# A minibinder on the helices of ZraP

The starting design is a 91-residue helical minibinder set against the signaling pathway modulator ZraP from Pseudoalteromonas.

Target: MKLLSTLALVTALGVSTFSFTANAGPMGGQLEHSARLLLSDKGQKLLELTEAQQDQLKTIYADYKTAKKALKESGKEAHSTYREEMKALMAAPAFDKVQAQLLLEKGQDKKQAWALLSMETRHKVFHVLNEEQRDKLQALKSRRSHKGHKKAN

Starting design: SKKAKELIEYQLDLSDDLLMGAPFGMYDEAERLLDAAKAEARRVVLSGEVSKREAANRFKRRMREILRAVGAPDMISDVDGWDDDDFDDDD

The two are predicted to dock like this:
Amino acid sequence: MKLLSTLALVTALGVSTFSFTANAGPMGGQLEHSARLLLSDKGQKLLELTEAQQDQLKTIYADYKTAKKALKESGKEAHSTYREEMKALMAAPAFDKVQAQLLLEKGQDKKQAWALLSMETRHKVFHVLNEEQRDKLQALKSRRSHKGHKKAN
Amino acid sequence: SKKAKELIEYQLDLSDDLLMGAPFGMYDEAERLLDAAKAEARRVVLSGEVSKREAANRFKRRMREILRAVGAPDMISDVDGWDDDDFDDDD
């Protein structure tokens, strides 16, 4: 179970098995692509979002932005500490493998925290929309990509 | 143009997220490359040499190159998901 669950999670992240968009990414790119559509007056009209859905999405994306900002701030602090520790590792006359492994782990923890925030937020957005709205969103993202290439300045 | 600057600043904001996903040991390199790419993107937009769509495409292409160079190709799909034109802009 645990090995199969771990493999399924990696597969879901890498292959986007639950994706309602063609470009689902593990780190939030799909959220950002959808946000401007879902929060815009035009997008809300095209998707026929109710006022309740509009309010829910506004709150979800506001909470996401706040949490992402907090992760970015703590990441900057961790990077400063990491930089000093890497300088010390490199300056040492002998290679400290234990310290090197710790530095590798710090990077993975940061990446995991951000991926988890993205996954949680995507789940919230998914369940605000109904199936028809999700299908329309996918169609709009496909047409928008095509039409956007023809605009003149 | 104001609309071109808004799109590029949106993408530059998103590019900072890539530092949070940068692999262990490549953070400084990723930051250096990203800072240079952002500066160039702003210069290109301010110069008016190219359309906002072309400027956004150049920046996304540069982001994919950076992600490959620092060993984070799994994040390329995030970049592919970024808007490269304004949905509500019907010039």

Binder helix 1 runs from the target's Glu32 and Arg36 toward Lys68, Leu71, Lys72 and Trp114. The following loop and helix 2 reach the target's His79, Tyr82 and Arg83, while helix 4 and the acidic tail lie near its Met27 and His33. All structures and outcomes here are model predictions, and experiments might disagree.

Each mutant is compared with the template, the best design up to that point.

## Helices 1 and 2

The D17Q+D28H mutant gives no predicted gain or loss. On helix 1, Gln17 trades salt bridges with the target's Lys68 and Lys72 for hydrogen bonds to its Glu32 and Tyr64. On helix 2, His28 gives up a salt bridge to target Arg83 and meets Tyr82 and Gly107. The binder docks differently, so these exchanges are hard to weigh.

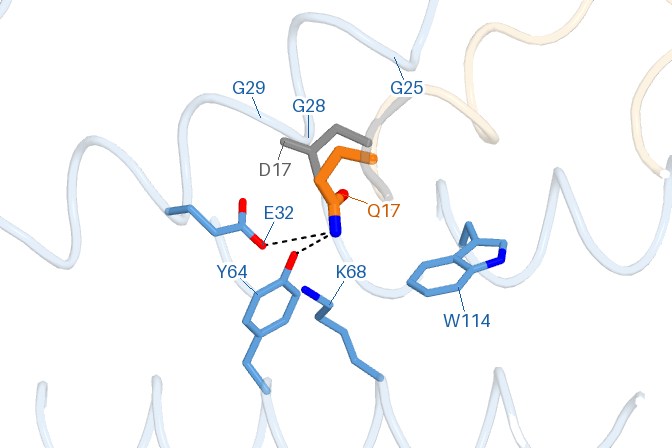
D17Q near target Glu32, Tyr64 and Lys68, with the old side chain gray, the new orange and the target blue. These views use one predicted model apiece and draw its polar contacts as dashes; the text counts only contacts that most of the models share.

For Y27F, the computed verdict is detrimental. Tyr27 on helix 2 rests against target His79, and without its hydroxyl the binder cannot be placed reliably. That polar tip seems to matter, although the starting contacts do not show why.

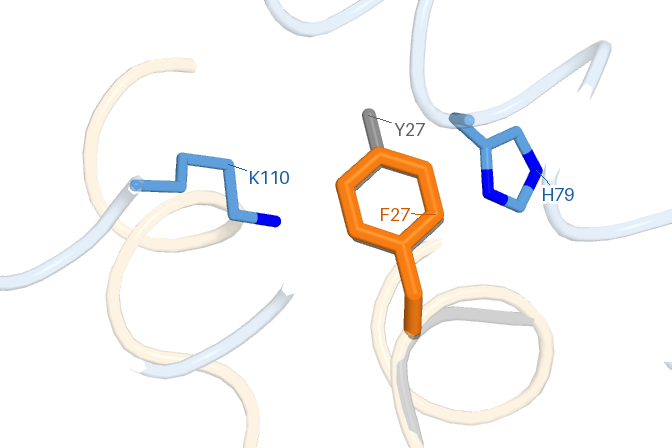
Y27F overlaid on the earlier pose, with target His79 and Lys110.

Built from the same template, E31M is predicted to be the weaker binder. Glu31 on helix 2 has no consistent partner, yet methionine leaves the docking uncertain. Losing negative charge near a basic surface may be the cost.

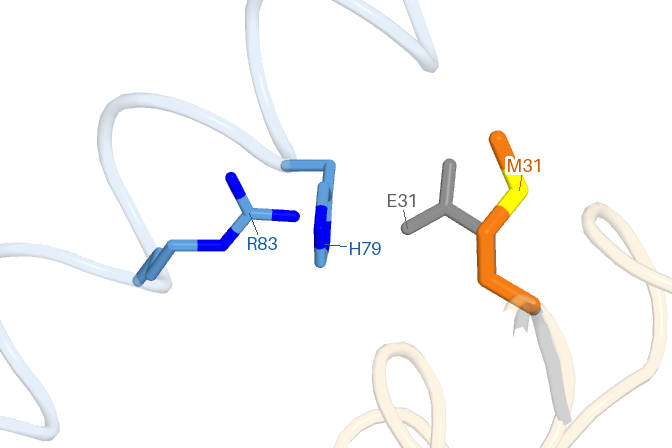
E31M overlaid on the earlier pose, with target His79 and Arg83.

## Around the target's His33 and Arg36

In L7Y+G81R, modelled recognition of the target is poorer than in the template. Leu7 on helix 1 grazes target Arg36, and the Gly81 backbone on helix 4 hydrogen-bonds to target His33. No dependable pose emerges, and either larger side chain could be responsible.

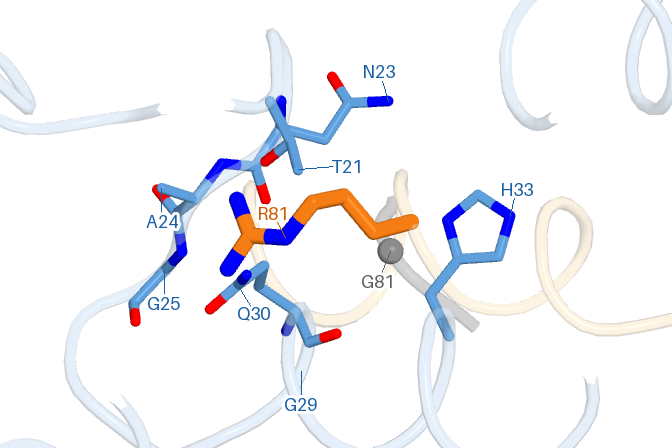
G81R overlaid on the earlier pose, near target Gln30 and His33.

Predicted binding after F87N remains comparable. In the tail, Phe87 lies against the target's Leu37 and Leu46, whereas Asn87 hydrogen-bonds to its Arg144 and the Arg143 backbone. The tail apparently has more than one acceptable resting place.

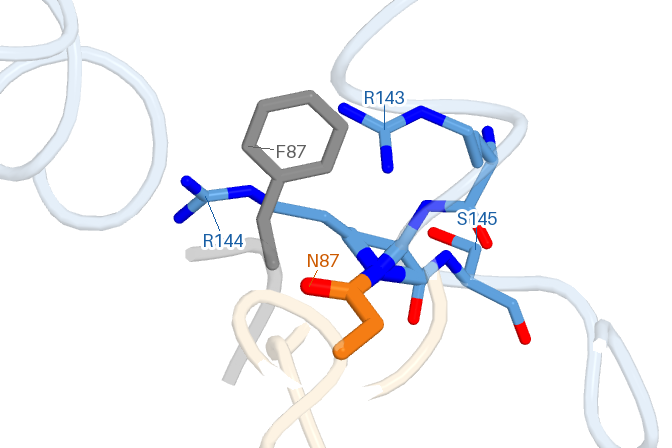
F87N with target Arg143, Arg144 and Ser145.

Relative to the template, L7H lowers predicted affinity. The binder loses its defined placement, this time through position 7 alone. Leucine's light touch on target Arg36 hardly explains that, but histidine may support helix 1 less well.

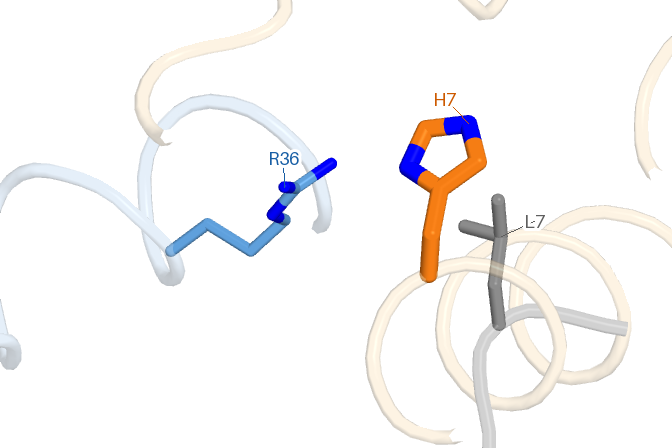
L7H beside target Arg36.

## The face of helix 1 and neighbouring helix 4

The D16A+D17T mutant is one to drop, as it is expected to bind worse. Asp16 only brushes target Lys72, but Asp17 forms salt bridges with both that lysine and Lys68. With both charges gone, the pose is unresolved. Threonine's branching may also strain helix 1.

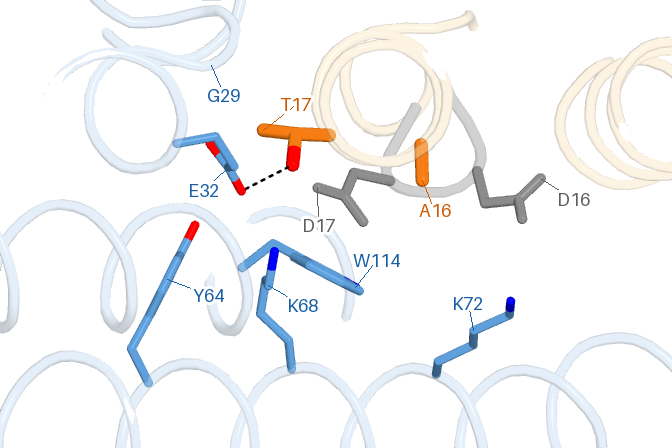
D16A+D17T with target Glu32, Lys68 and Lys72.

The prediction for M20Q+D89Q is unfavorable. Met20 on helix 1 nestles among the target's Leu71, Lys72, Gly75 and Trp114, while Asp89 in the tail has no regular partner. The mutant finds no convincing position, plausibly because glutamine is too polar for the Met20 site.

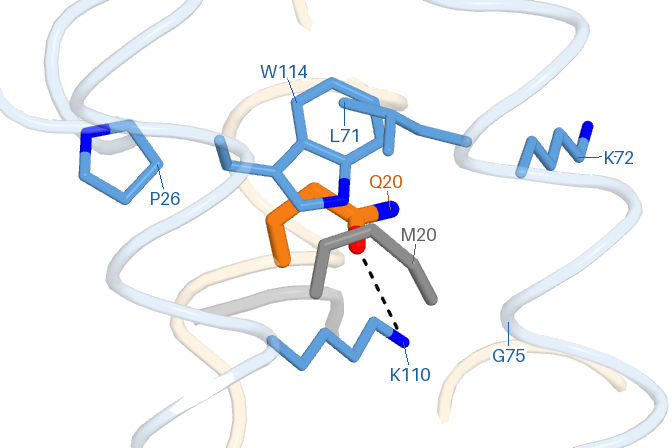
M20Q with target Leu71, Lys72, Gly75 and Trp114.

Made from the template, S77I is the weaker binder in the model. Ser77 on helix 4 skims the target from Asn23 to Gly25, and isoleucine leaves the placement in doubt. There may be little room beside that backbone.

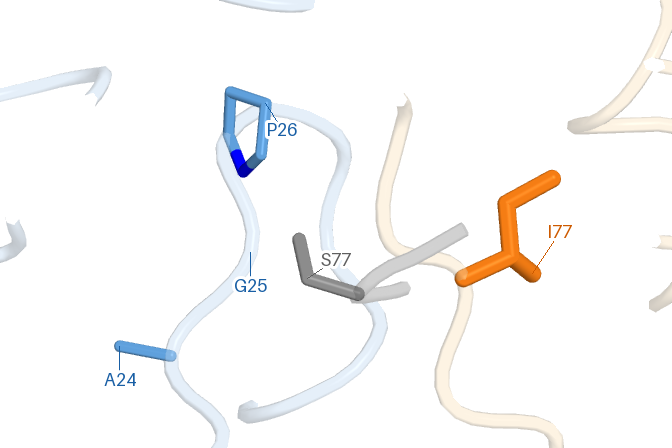
S77I overlaid on the earlier pose, with target Ala24, Gly25 and Pro26.

In D17N+D83V, predicted recognition is improved, and this mutant becomes the template. Asp17 sits close to the like charge of target Glu32. Asn17 instead hydrogen-bonds to the target's Glu32, Lys68 and Pro26 backbone, and in the shifted pose binder Asp16 pairs with target Lys72. In the tail, Val83 stays against target His33 but loses the salt bridge to Arg36. Relief of repulsion is a plausible reason, though neither mutation is tested alone.

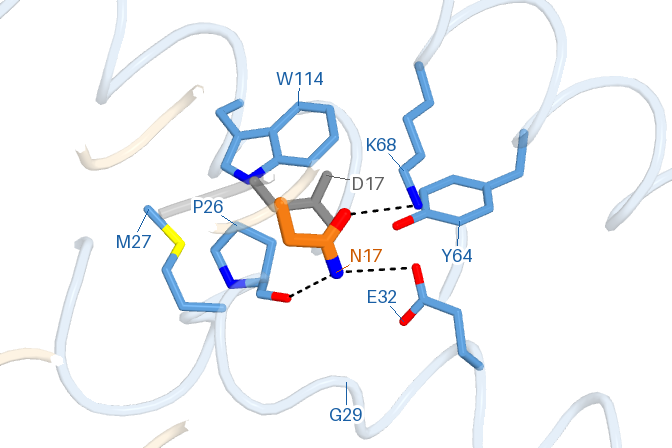
D17N with target Pro26, Glu32, Lys68 and Trp114.

Computed binding after M20I+G21Q improves, and both mutations are carried forward. Ile20 keeps methionine's contacts with the target's Leu71, Lys72 and Trp114 and adds Lys68. Next door, where glycine offers almost nothing, Gln21 lies against target Pro26 and Trp114. Together they probably enclose the tryptophan more fully.

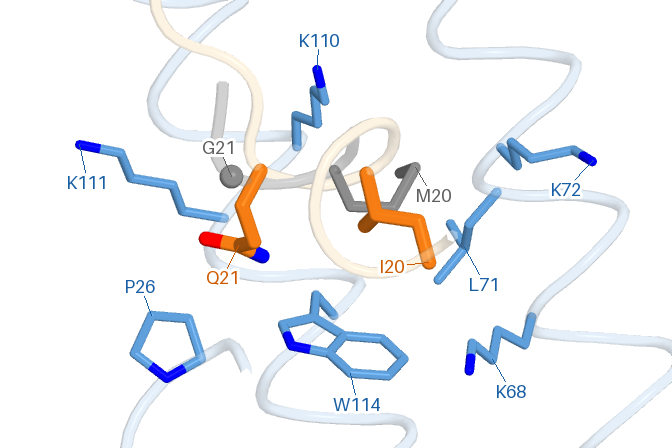
M20I+G21Q with target Pro26, Lys68, Leu71 and Trp114.

Against this new baseline, L7F+L14R lowers expected affinity. Phe7 still only grazes target Arg36, and Arg14 meets target Gly29 and Glu32 as leucine does, without forming a salt bridge. Binder Asp86 also loses its pairing with target Arg36. Partly burying an unpaired arginine could be costly, but Phe7 may share the blame.

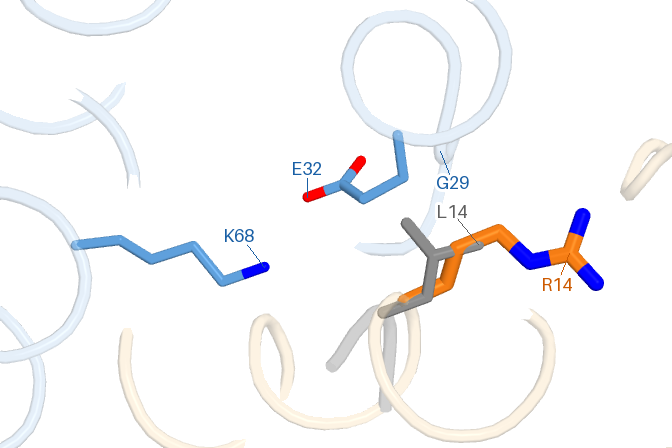
L14R with target Gly29, Glu32 and Lys68.

The I20L+D78E mutant is dropped, with worse predicted binding. Leu20 loses contact with target Lys72 and the backbone hydrogen bond to Lys110. On helix 4, Asp78 fits against the target loop and hydrogen-bonds to its Met27 backbone, whereas Glu78 scarcely meets Gly28. Both mutations preserve chemistry, which suggests that shape matters at one site or both.

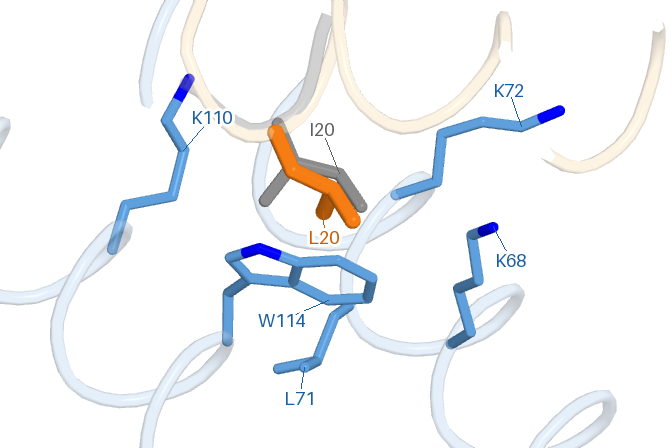
I20L with target Leu71, Lys72, Lys110 and Trp114.

For L14H+P23S, the modelled effect is detrimental. His14 retains target Glu32 but loses Gly29, and loop residue Ser23 lacks proline's faint contact with target His79. As the pose shifts, binder Asn17 and Leu18 leave target Met27. Poorer packing or a looser loop could account for this.

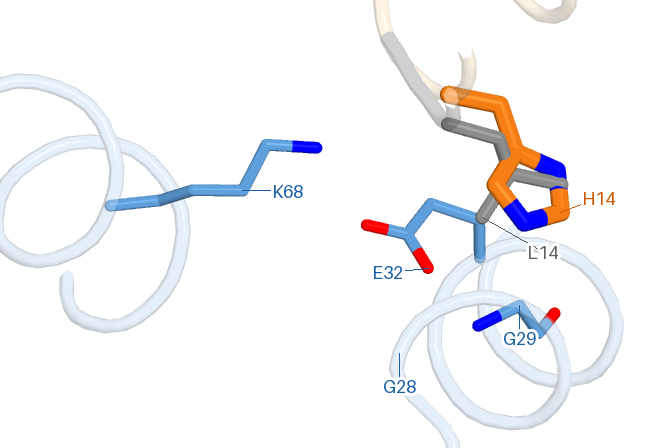
L14H with target Gly28, Gly29, Glu32 and Lys68.

Built on the template, N17W is predicted to be a far weaker binder. Asn17 hydrogen-bonds to the target's Pro26 backbone and Lys68 while touching Met27 and Trp114. With tryptophan there is no credible docking, probably because the indole overfills this site and cannot replace the amide's bonds.

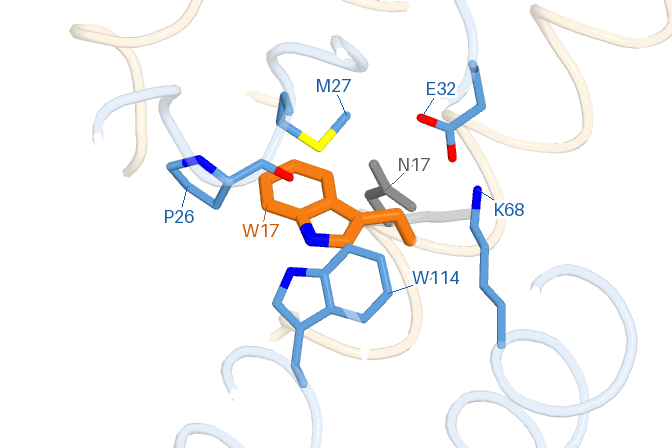
N17W overlaid on the earlier pose, with target Pro26, Lys68 and Trp114.

## The side of helix 1 and the loops

In L12E, computed recognition is improved, and the mutation joins the template. Neither leucine nor glutamate at this helix 1 position holds a target contact, so the effect appears indirect, perhaps through attraction to a lysine-rich surface. The pose shifts: Asn17 regains its hydrogen bond to target Glu32 and Phe24 reaches target Ala78, while Asp13 loses a salt bridge with target Lys68.

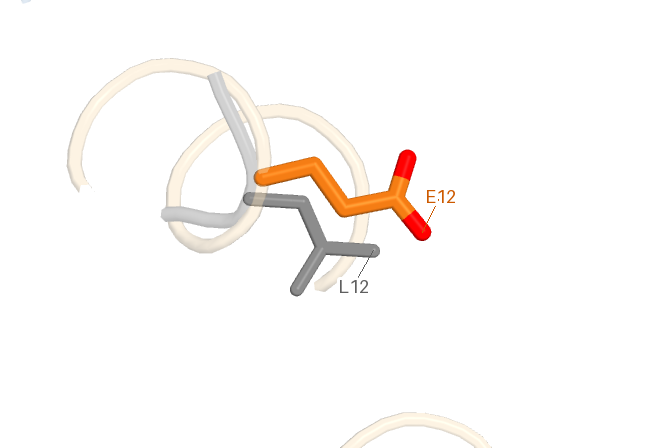
L12E, with no target residue near enough to draw.

Predicted binding after F24S+S77W deteriorates. The ring of loop residue Phe24 sits between two target helices, touching Ala78, His79, Tyr82, Lys106, Gly107 and Lys110. Ser24 manages only the Tyr82 contact and a backbone hydrogen bond to His79. Trp77, like serine, stays at the margin, so the missing ring is the likelier cause.

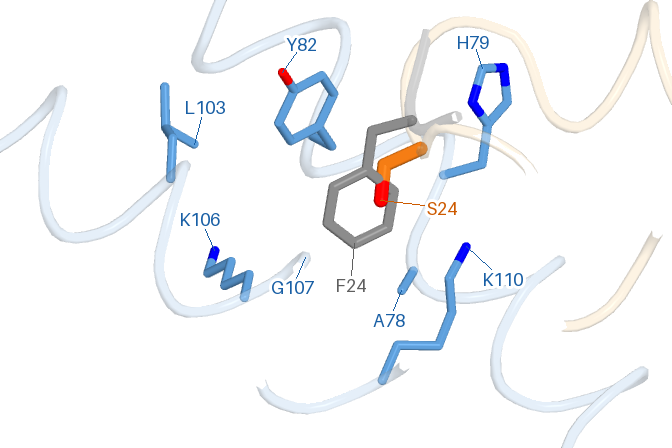
F24S with target His79, Tyr82, Gly107 and Lys110.

Compared with the template, D28L+V83K keeps modelled affinity at baseline and is not retained. Leu28 exchanges the salt bridge with target Arg83 for contact with His79. Lys83 still leans on target His33 but lacks valine's backbone hydrogen bond with Arg36. The pose adjusts, and gains and losses seem to cancel.

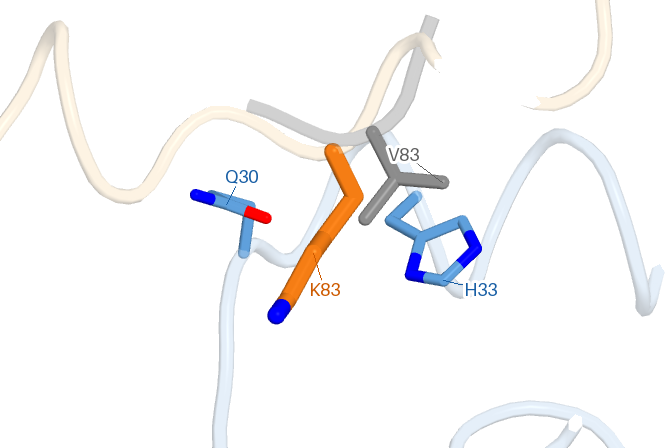
V83K with target Gln30 and His33.

## The whole interface

The best design carries L12E+D17N+M20I+G21Q+D83V. It is predicted to bind far better than the start, with a confidently modelled interface.

Final design: SKKAKELIEYQEDLSDNLLIQAPFGMYDEAERLLDAAKAEARRVVLSGEVSKREAANRFKRRMREILRAVGAPDMISDVDGWVDDDFDDDD

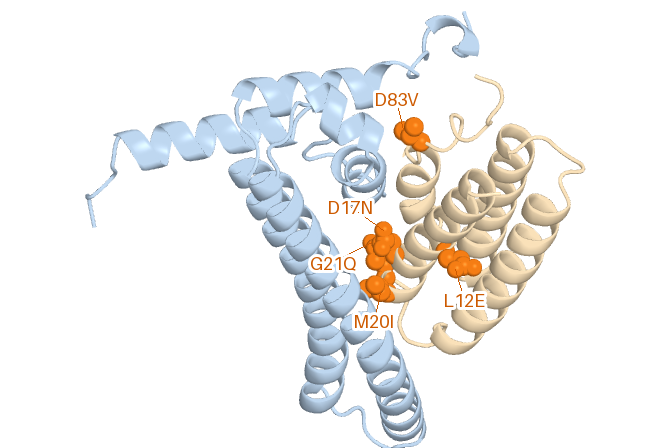
The final complex, with the target pale blue, the binder pale orange and side chains that differ from the start as orange spheres.

The predictions favor an interface carried by helix 1 and the following loop. Binder position 17 suits a small neutral amide that can bond to both target Glu32 and Lys68. Ile20 and Gln21, favored as a pair, cover target Trp114, while Phe24 supplies a ring between the target helices and Tyr27 does better with its hydroxyl. Around this core, binder Asp16, Glu31 and Asp86 pair with target Lys72, Lys76 and Arg36, respectively, and glutamate is preferred to leucine at position 12. Binder positions 28, 83 and 87 appear more forgiving.

The predictions argue most strongly against tryptophan at 17. With less certainty, since many mutations come in pairs, they favor keeping Leu14 and Asp78 and avoiding rings at 7, a polar side chain at 20, a small one at 24 and bulk at 77.